User: The target is large ribosomal subunit protein uL22: MQEARATTKYQRVSPYKVRLVIDQIRGMQVESAMNLLAFSKKRVAGVVRQTLKSAVANAEENLGLDVDTLVVSQAYVDQGPSMKRFKPRARGRATRILKRTSHITVAVCPQVD

The starting design is this minibinder: SEGEDEDEDNMTEEQLEAHAAKNRKKARKMTIAQVANLAQVALNVYERTGEQAQFRLYETVMQVLDEKLAQ

Here is the predicted structure of the unmutated complex.
């Protein structure tokens, strides 16, 4: 079974927030998923859409697959390392905060039905 | 910080209308078939999840579909 995938690592978005979007597109035709994500204002939707676009490009360029036949066969997020950030505070002081990162994977394959 | 999660659940009515206007502009560039499909996809996601943003998207793209069919 031909399948193409892409992974976007170290994204400064919460894995939980990504998972909400990822669950919506799993199983969709690629064109439908791309359009749904393009109409969302959520920041995570942009990251997911870019990852999906990369997976589609891999399917087209490496496997010669017809984009019009593709569905989202796999979509998931893994937690990446937490990154330390400094939030500015009064009088030049900064507070350390931890921000989670995400590794986002999207795979596409031809629709079997 | 609360400011990093900017979804439609936290938007004012004015912000929601501005987003809908942007989406209508995008949808007008699409074919009738694409708009109809997007409307169905948004409604299906709304039925599964209850997410109001998806129902608003459905309403927005249905307006555009009606416009295209009237012409």
């Amino acid at each position: 079974m031909q399948e193409a995938r892409a992974t976007t690592k170290y994204q400064r978005v919460s894995p939980y927030k990504v998972r909400l979007v990822i669950d919506q597109i799993r199983g969709m035709q690629v064109e439908s998923a791309m359009n749904l994500l393009a109409f969302s204002k959520k920041r995570v939707a942009g990251v997911v859409r870019q990852t999906l676009k990369s997976a589609v490009a891999n399917a087209e360029e490496n496997l010669g697959l017809d984009v019009d036949t593709l569905v989202v066969s796999q979509a998931y997020v893994d937690q990446g390392p937490s990154m330390k950030r400094f939030k500015p505070r009064a009088r030049g002081r900064a507070t350390r905060i931890l921000k989670r990162t995400s590794h986002i994977t999207v795979a596409v394959c031809p629709q079997v039905d | 910080s609360e400011g990093e999660d900017e979804d439609e659940d936290n938007m004012t009515e004015e912000q929601l209308e501005a987003h809908a206007a942007k989406n209508r502009k995008k949808a007008r560039k699409m074919t009738i078939a694409q708009v109809a499909n997007l409307a169905q996809v948004a409604l299906n996601v709304y039925e599964r999840t209850g997410e109001q943003a998806q129902f608003r998207l459905y309403e927005t793209v249905m307006q555009v579909l009606d416009e295209k069919l009237a012409q």

Where do they meet?

Reply: Mainly along the target's stretch from Q24 to K42. The binder's A27, M30, L38 and L57 surround target F39, while its V41 lies against L36 and M28. Beside that patch are the target's polar Q24 and positively charged K41 and K42. All structures and outcomes here come from computation, with nothing measured by experiment.

User: How's binding affected by A53D?

Reply: Positively, by prediction. A53, on the binder's third helix, has no stable contact, whereas the aspartate rests against target K41 and forms salt bridges with K41 and K42. That charge pairing probably outweighs the loss of binder D5's packing against K17 and binder E51's hydrogen bond to Q24. This variant becomes the incumbent.

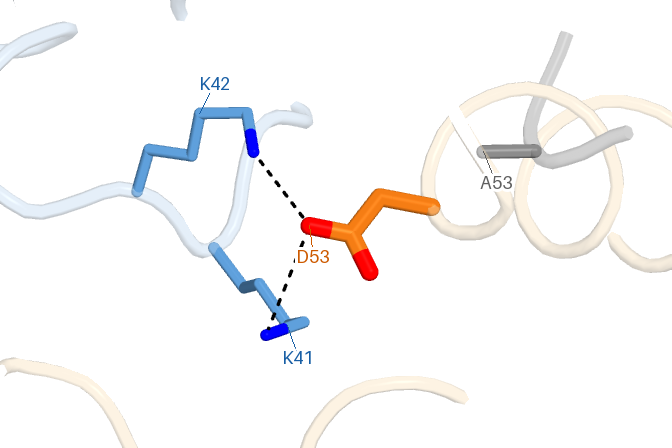
A53D beside target K41 and K42, with the old side chain gray, the new one orange and target residues blue. In every panel, a dashed line is a polar contact in that particular model; the text counts only contacts that most of the models share.

User: Would the L57K variant be a stronger or a weaker candidate for binding?

Reply: Much weaker, it seems. L57, also on the third helix, leans on target F39, and with lysine the model finds no reliable arrangement of the complex. A charge is probably unwelcome against that aromatic ring. The leucine stays.

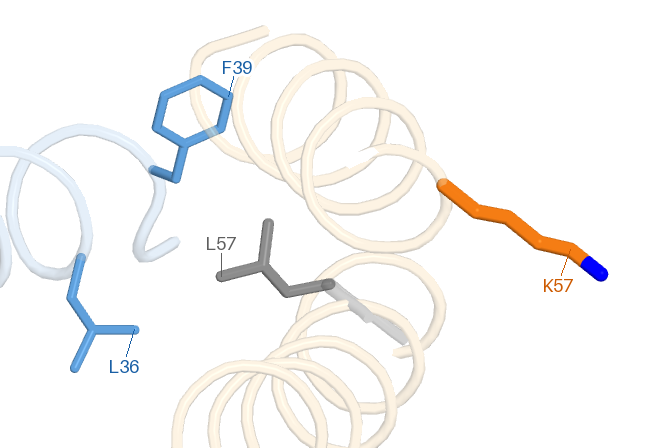
L57K, laid onto the earlier pose, with target L36 and F39.

User: Comment on whether N23I favours or disfavours binding.

Reply: It strongly disfavours predicted binding. N23, on the binder's first helix, touches target F39 and hydrogen-bonds to its backbone. Isoleucine's side chain cannot make that bond, which may be why the placement becomes uncertain. The incumbent stands.

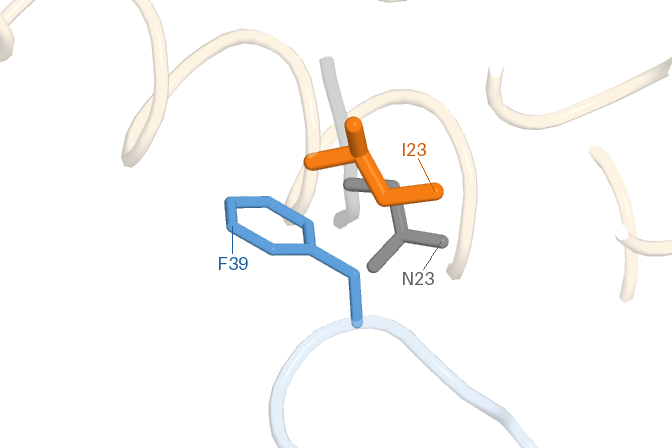
N23I with target F39.

User: What does L57W do to binding?

Reply: It is predicted to harm it badly. The leucine's contact with target F39 gives way to no dependable docking. Tryptophan is hydrophobic but much bulkier, so size and shape probably matter here too. The swap is dropped.

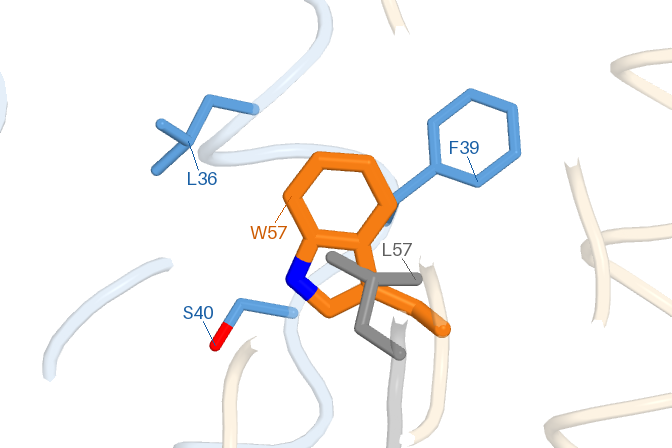
L57W with target L36, F39 and S40.

User: Is N23Q+R56I a stronger or a weaker candidate?

Reply: Far weaker, it seems, and the incumbent holds. The complex is no longer modelled with confidence. Glutamine keeps N23's amide but may be too long for the bond to target F39's backbone. R56, on the binder's third helix, has no regular contact, yet its swap could also contribute.

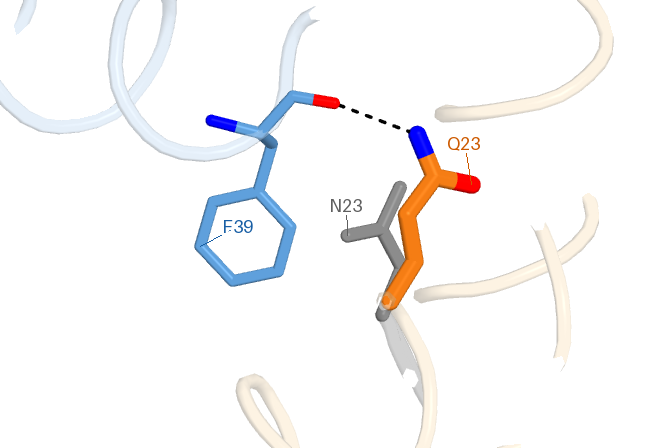
N23Q with target F39.

User: Does E4R+L57R favour or disfavour binding?

Reply: It heavily disfavours it in the model, so neither swap stays. The binder's loop residue E4 only grazes target K87, while L57 sits against F39, and the variant has no trustworthy placement. Arginine at 57 could repeat lysine's problem, though E4R is not seen separately.

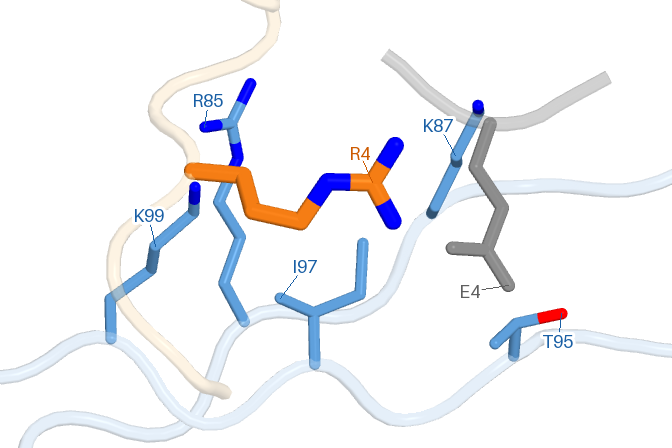
E4R, laid onto the earlier pose, with target R85, K87, T95, I97 and K99.

User: How's binding affected by A27Y+L38H?

Reply: Very negatively, the prediction says, and the incumbent remains. A27 on the binder's first helix touches target F39, and L38 on its second nestles against N35, L36 and F39. No convincing complex emerges after the swaps. Tyrosine may crowd the ring, histidine may be too polar, or both.

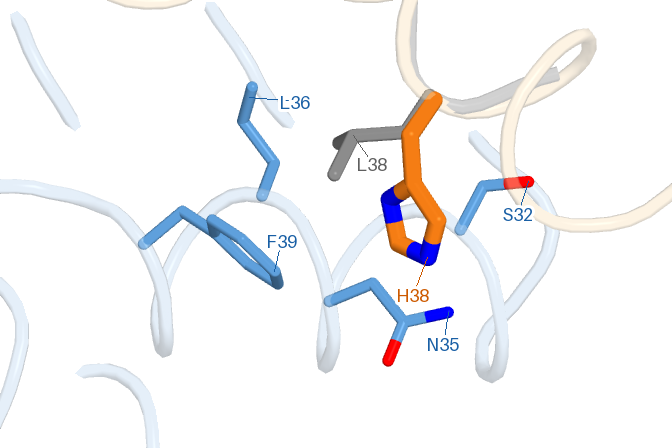
L38H, laid onto the earlier pose, with target S32, N35, L36 and F39.

User: Would M11I+A27G be stronger or weaker?

Reply: Much weaker, it seems, so it is set aside. The binder's loop residue M11 lies against target K41, and A27 against F39, but the variant's position is unresolved. Glycine removes a methyl group and can loosen a helix, while isoleucine has less reach than methionine. Either could be responsible.

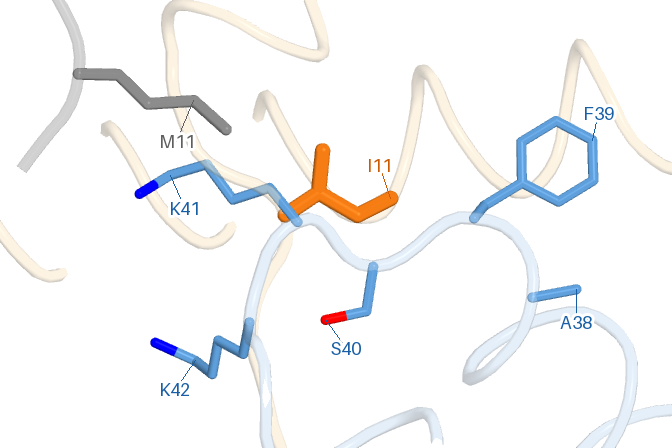
M11I, laid onto the earlier pose, with target A38, F39, S40, K41 and K42.

User: Comment on whether L16Y+L57Y favours binding.

Reply: It sharply disfavours computed binding, and both leucines stay. L16, on the binder's first helix, contacts target K41, and L57 contacts F39. With tyrosines there, the docking is unreliable. Excess bulk at 57 would fit the tryptophan result, but L16Y may share the blame.

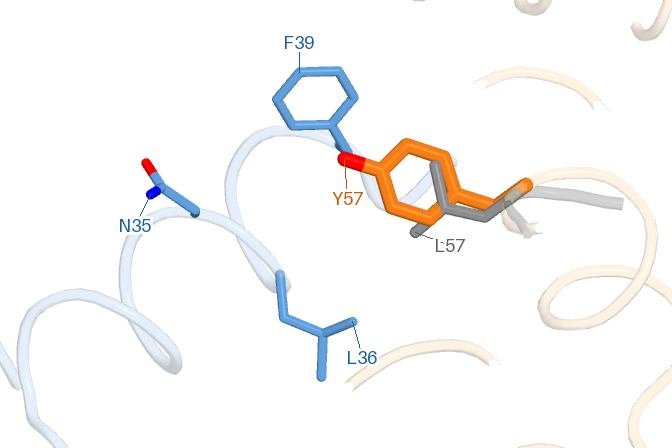
L57Y, laid onto the earlier pose, with target N35, L36 and F39.

User: How does E51D affect binding?

Reply: Positively, in the model. In the loop between the binder's second and third helices, E51 forms a salt bridge with target K42. Aspartate keeps it and restores the hydrogen bond to Q24, so the shorter acid appears better placed to serve both. This is the new incumbent.

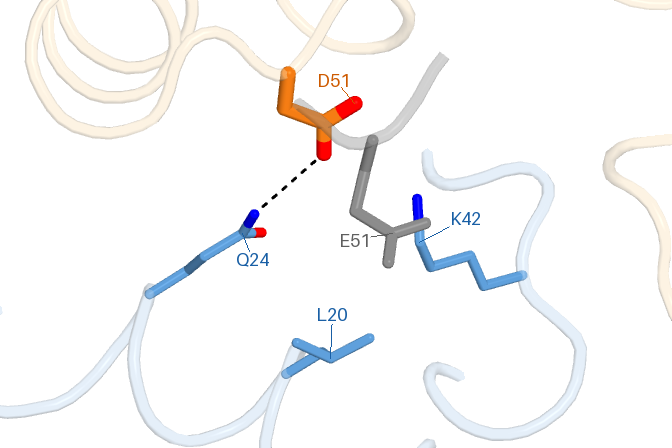
E51D with target L20, Q24 and K42.

User: Would E2G make a stronger or a weaker candidate?

Reply: Neither; it seems about equivalent. At this position in the binder's N-terminal loop, neither glutamate nor glycine holds on to the target. The incumbent keeps E2.

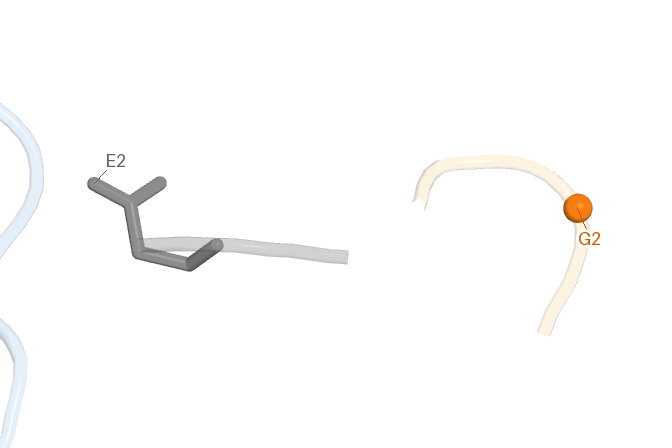
E2G, with the old binder laid onto the new pose and no target residue close enough to draw.

User: Does H19D+K26I favour or disfavour binding?

Reply: It is predicted to disfavour it greatly, and is not kept. On the binder's first helix, H19 rests against target K41, while K26 lies along F39 and hydrogen-bonds to A38's backbone. The variant cannot be placed with confidence. Isoleucine cannot supply that bond and aspartate lacks histidine's ring, but their effects can't be separated.

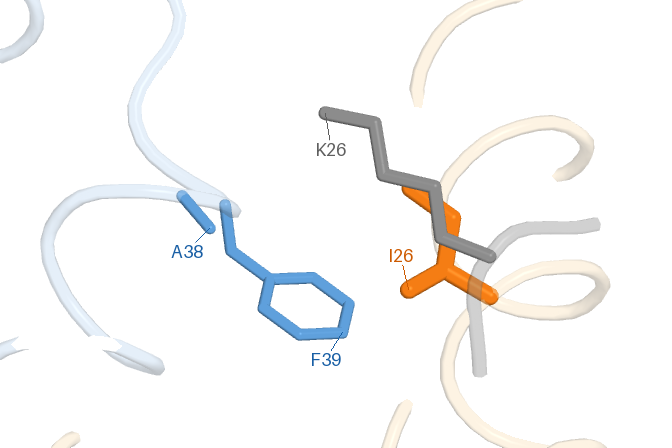
K26I with target A38 and F39.

User: How's binding affected by L38R?

Reply: Very negatively, by prediction. The leucine's fit against target N35, L36 and F39 gives way to an uncertain complex. This largely nonpolar spot probably rejects a long, charged side chain, and histidine's polarity may have posed a similar problem. L38 stays.

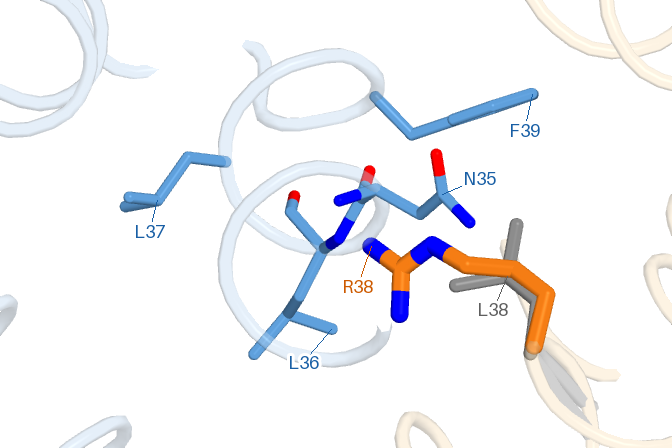
L38R, laid onto the earlier pose, with target N35, L36, L37 and F39.

User: Is G3Q+A20D a stronger or a weaker candidate?

Reply: Stronger, it seems, and it becomes the incumbent. In the binder's N-terminal loop, G3 has no lasting contact, whereas glutamine hydrogen-bonds to target R100, and binder E6 gains a salt bridge with K99. Position 20, on the first helix, has no stable contact before or after. The loop's new bonds may help, but neither swap can be credited alone.

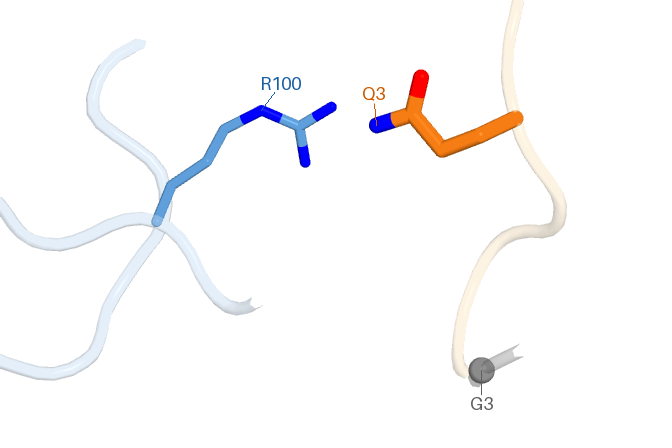
G3Q with target R100, the old binder laid onto the new pose.

User: Comment on whether Q40R favours or disfavours binding.

Reply: It does neither appreciably, in the model. Neither glutamine nor arginine at this spot on the binder's second helix steadily engages the target. Binder E6 loses its salt bridge with K99, suggesting that link matters little. The incumbent keeps Q40.

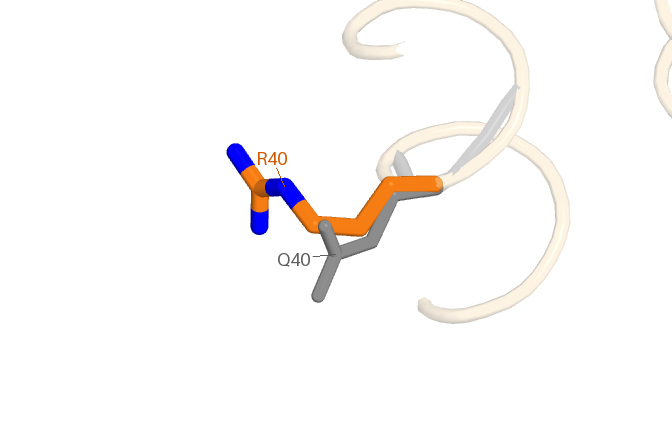
Q40R, with no target residue close enough to draw.

User: How's binding affected by Q3D+D66I?

Reply: Positively, as computed, and both swaps are kept. The binder's position 3 gives up its hydrogen bond to target R100, and position 66, on the third helix, has no persistent contact either way. Binder H19 regains a hydrogen bond to F39's backbone, but the swapped residues' own contacts don't explain the gain.

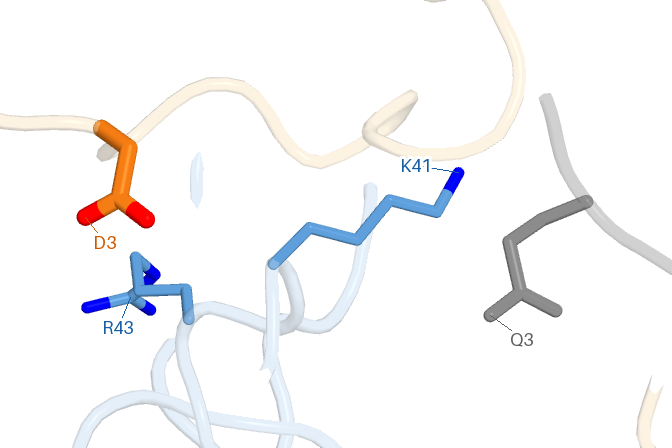
Q3D with target K41 and R43, the old binder laid onto the new pose.

User: Which design comes out best overall?

Reply: That one, carrying G3D+A20D+E51D+A53D+D66I relative to the start. Its predicted binding is far better, and its interface is confidently modelled.

Its sequence is: SEDEDEDEDNMTEEQLEAHDAKNRKKARKMTIAQVANLAQVALNVYERTGDQDQFRLYETVMQVLIEKLAQ

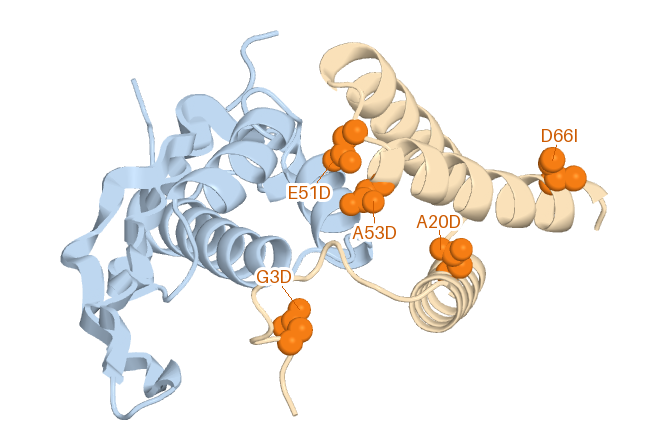
The whole final complex, with the target pale blue, the binder pale orange and side chains that differ from the start as orange spheres.

User: So what does this target want from a binder?

Reply: The predictions favour a snug, nonpolar surround for target F39, with leucines at binder positions 38 and 57 alongside A27 and M30, and V41 covering the target's L36 and M28. They also favour hydrogen bonds to the backbone of target F39 and A38, from binder N23, H19 and K26. N23 has the clearest support, since H19, K26 and A27 change only in paired swaps.

Beside that patch, they favour short acids: binder D53 for target K41 and K42, and D51 for K42 and Q24. What to avoid, by these predictions, is positive charge at binder positions 38 or 57, a bulky aromatic at 57, and loss of the asparagine at 23.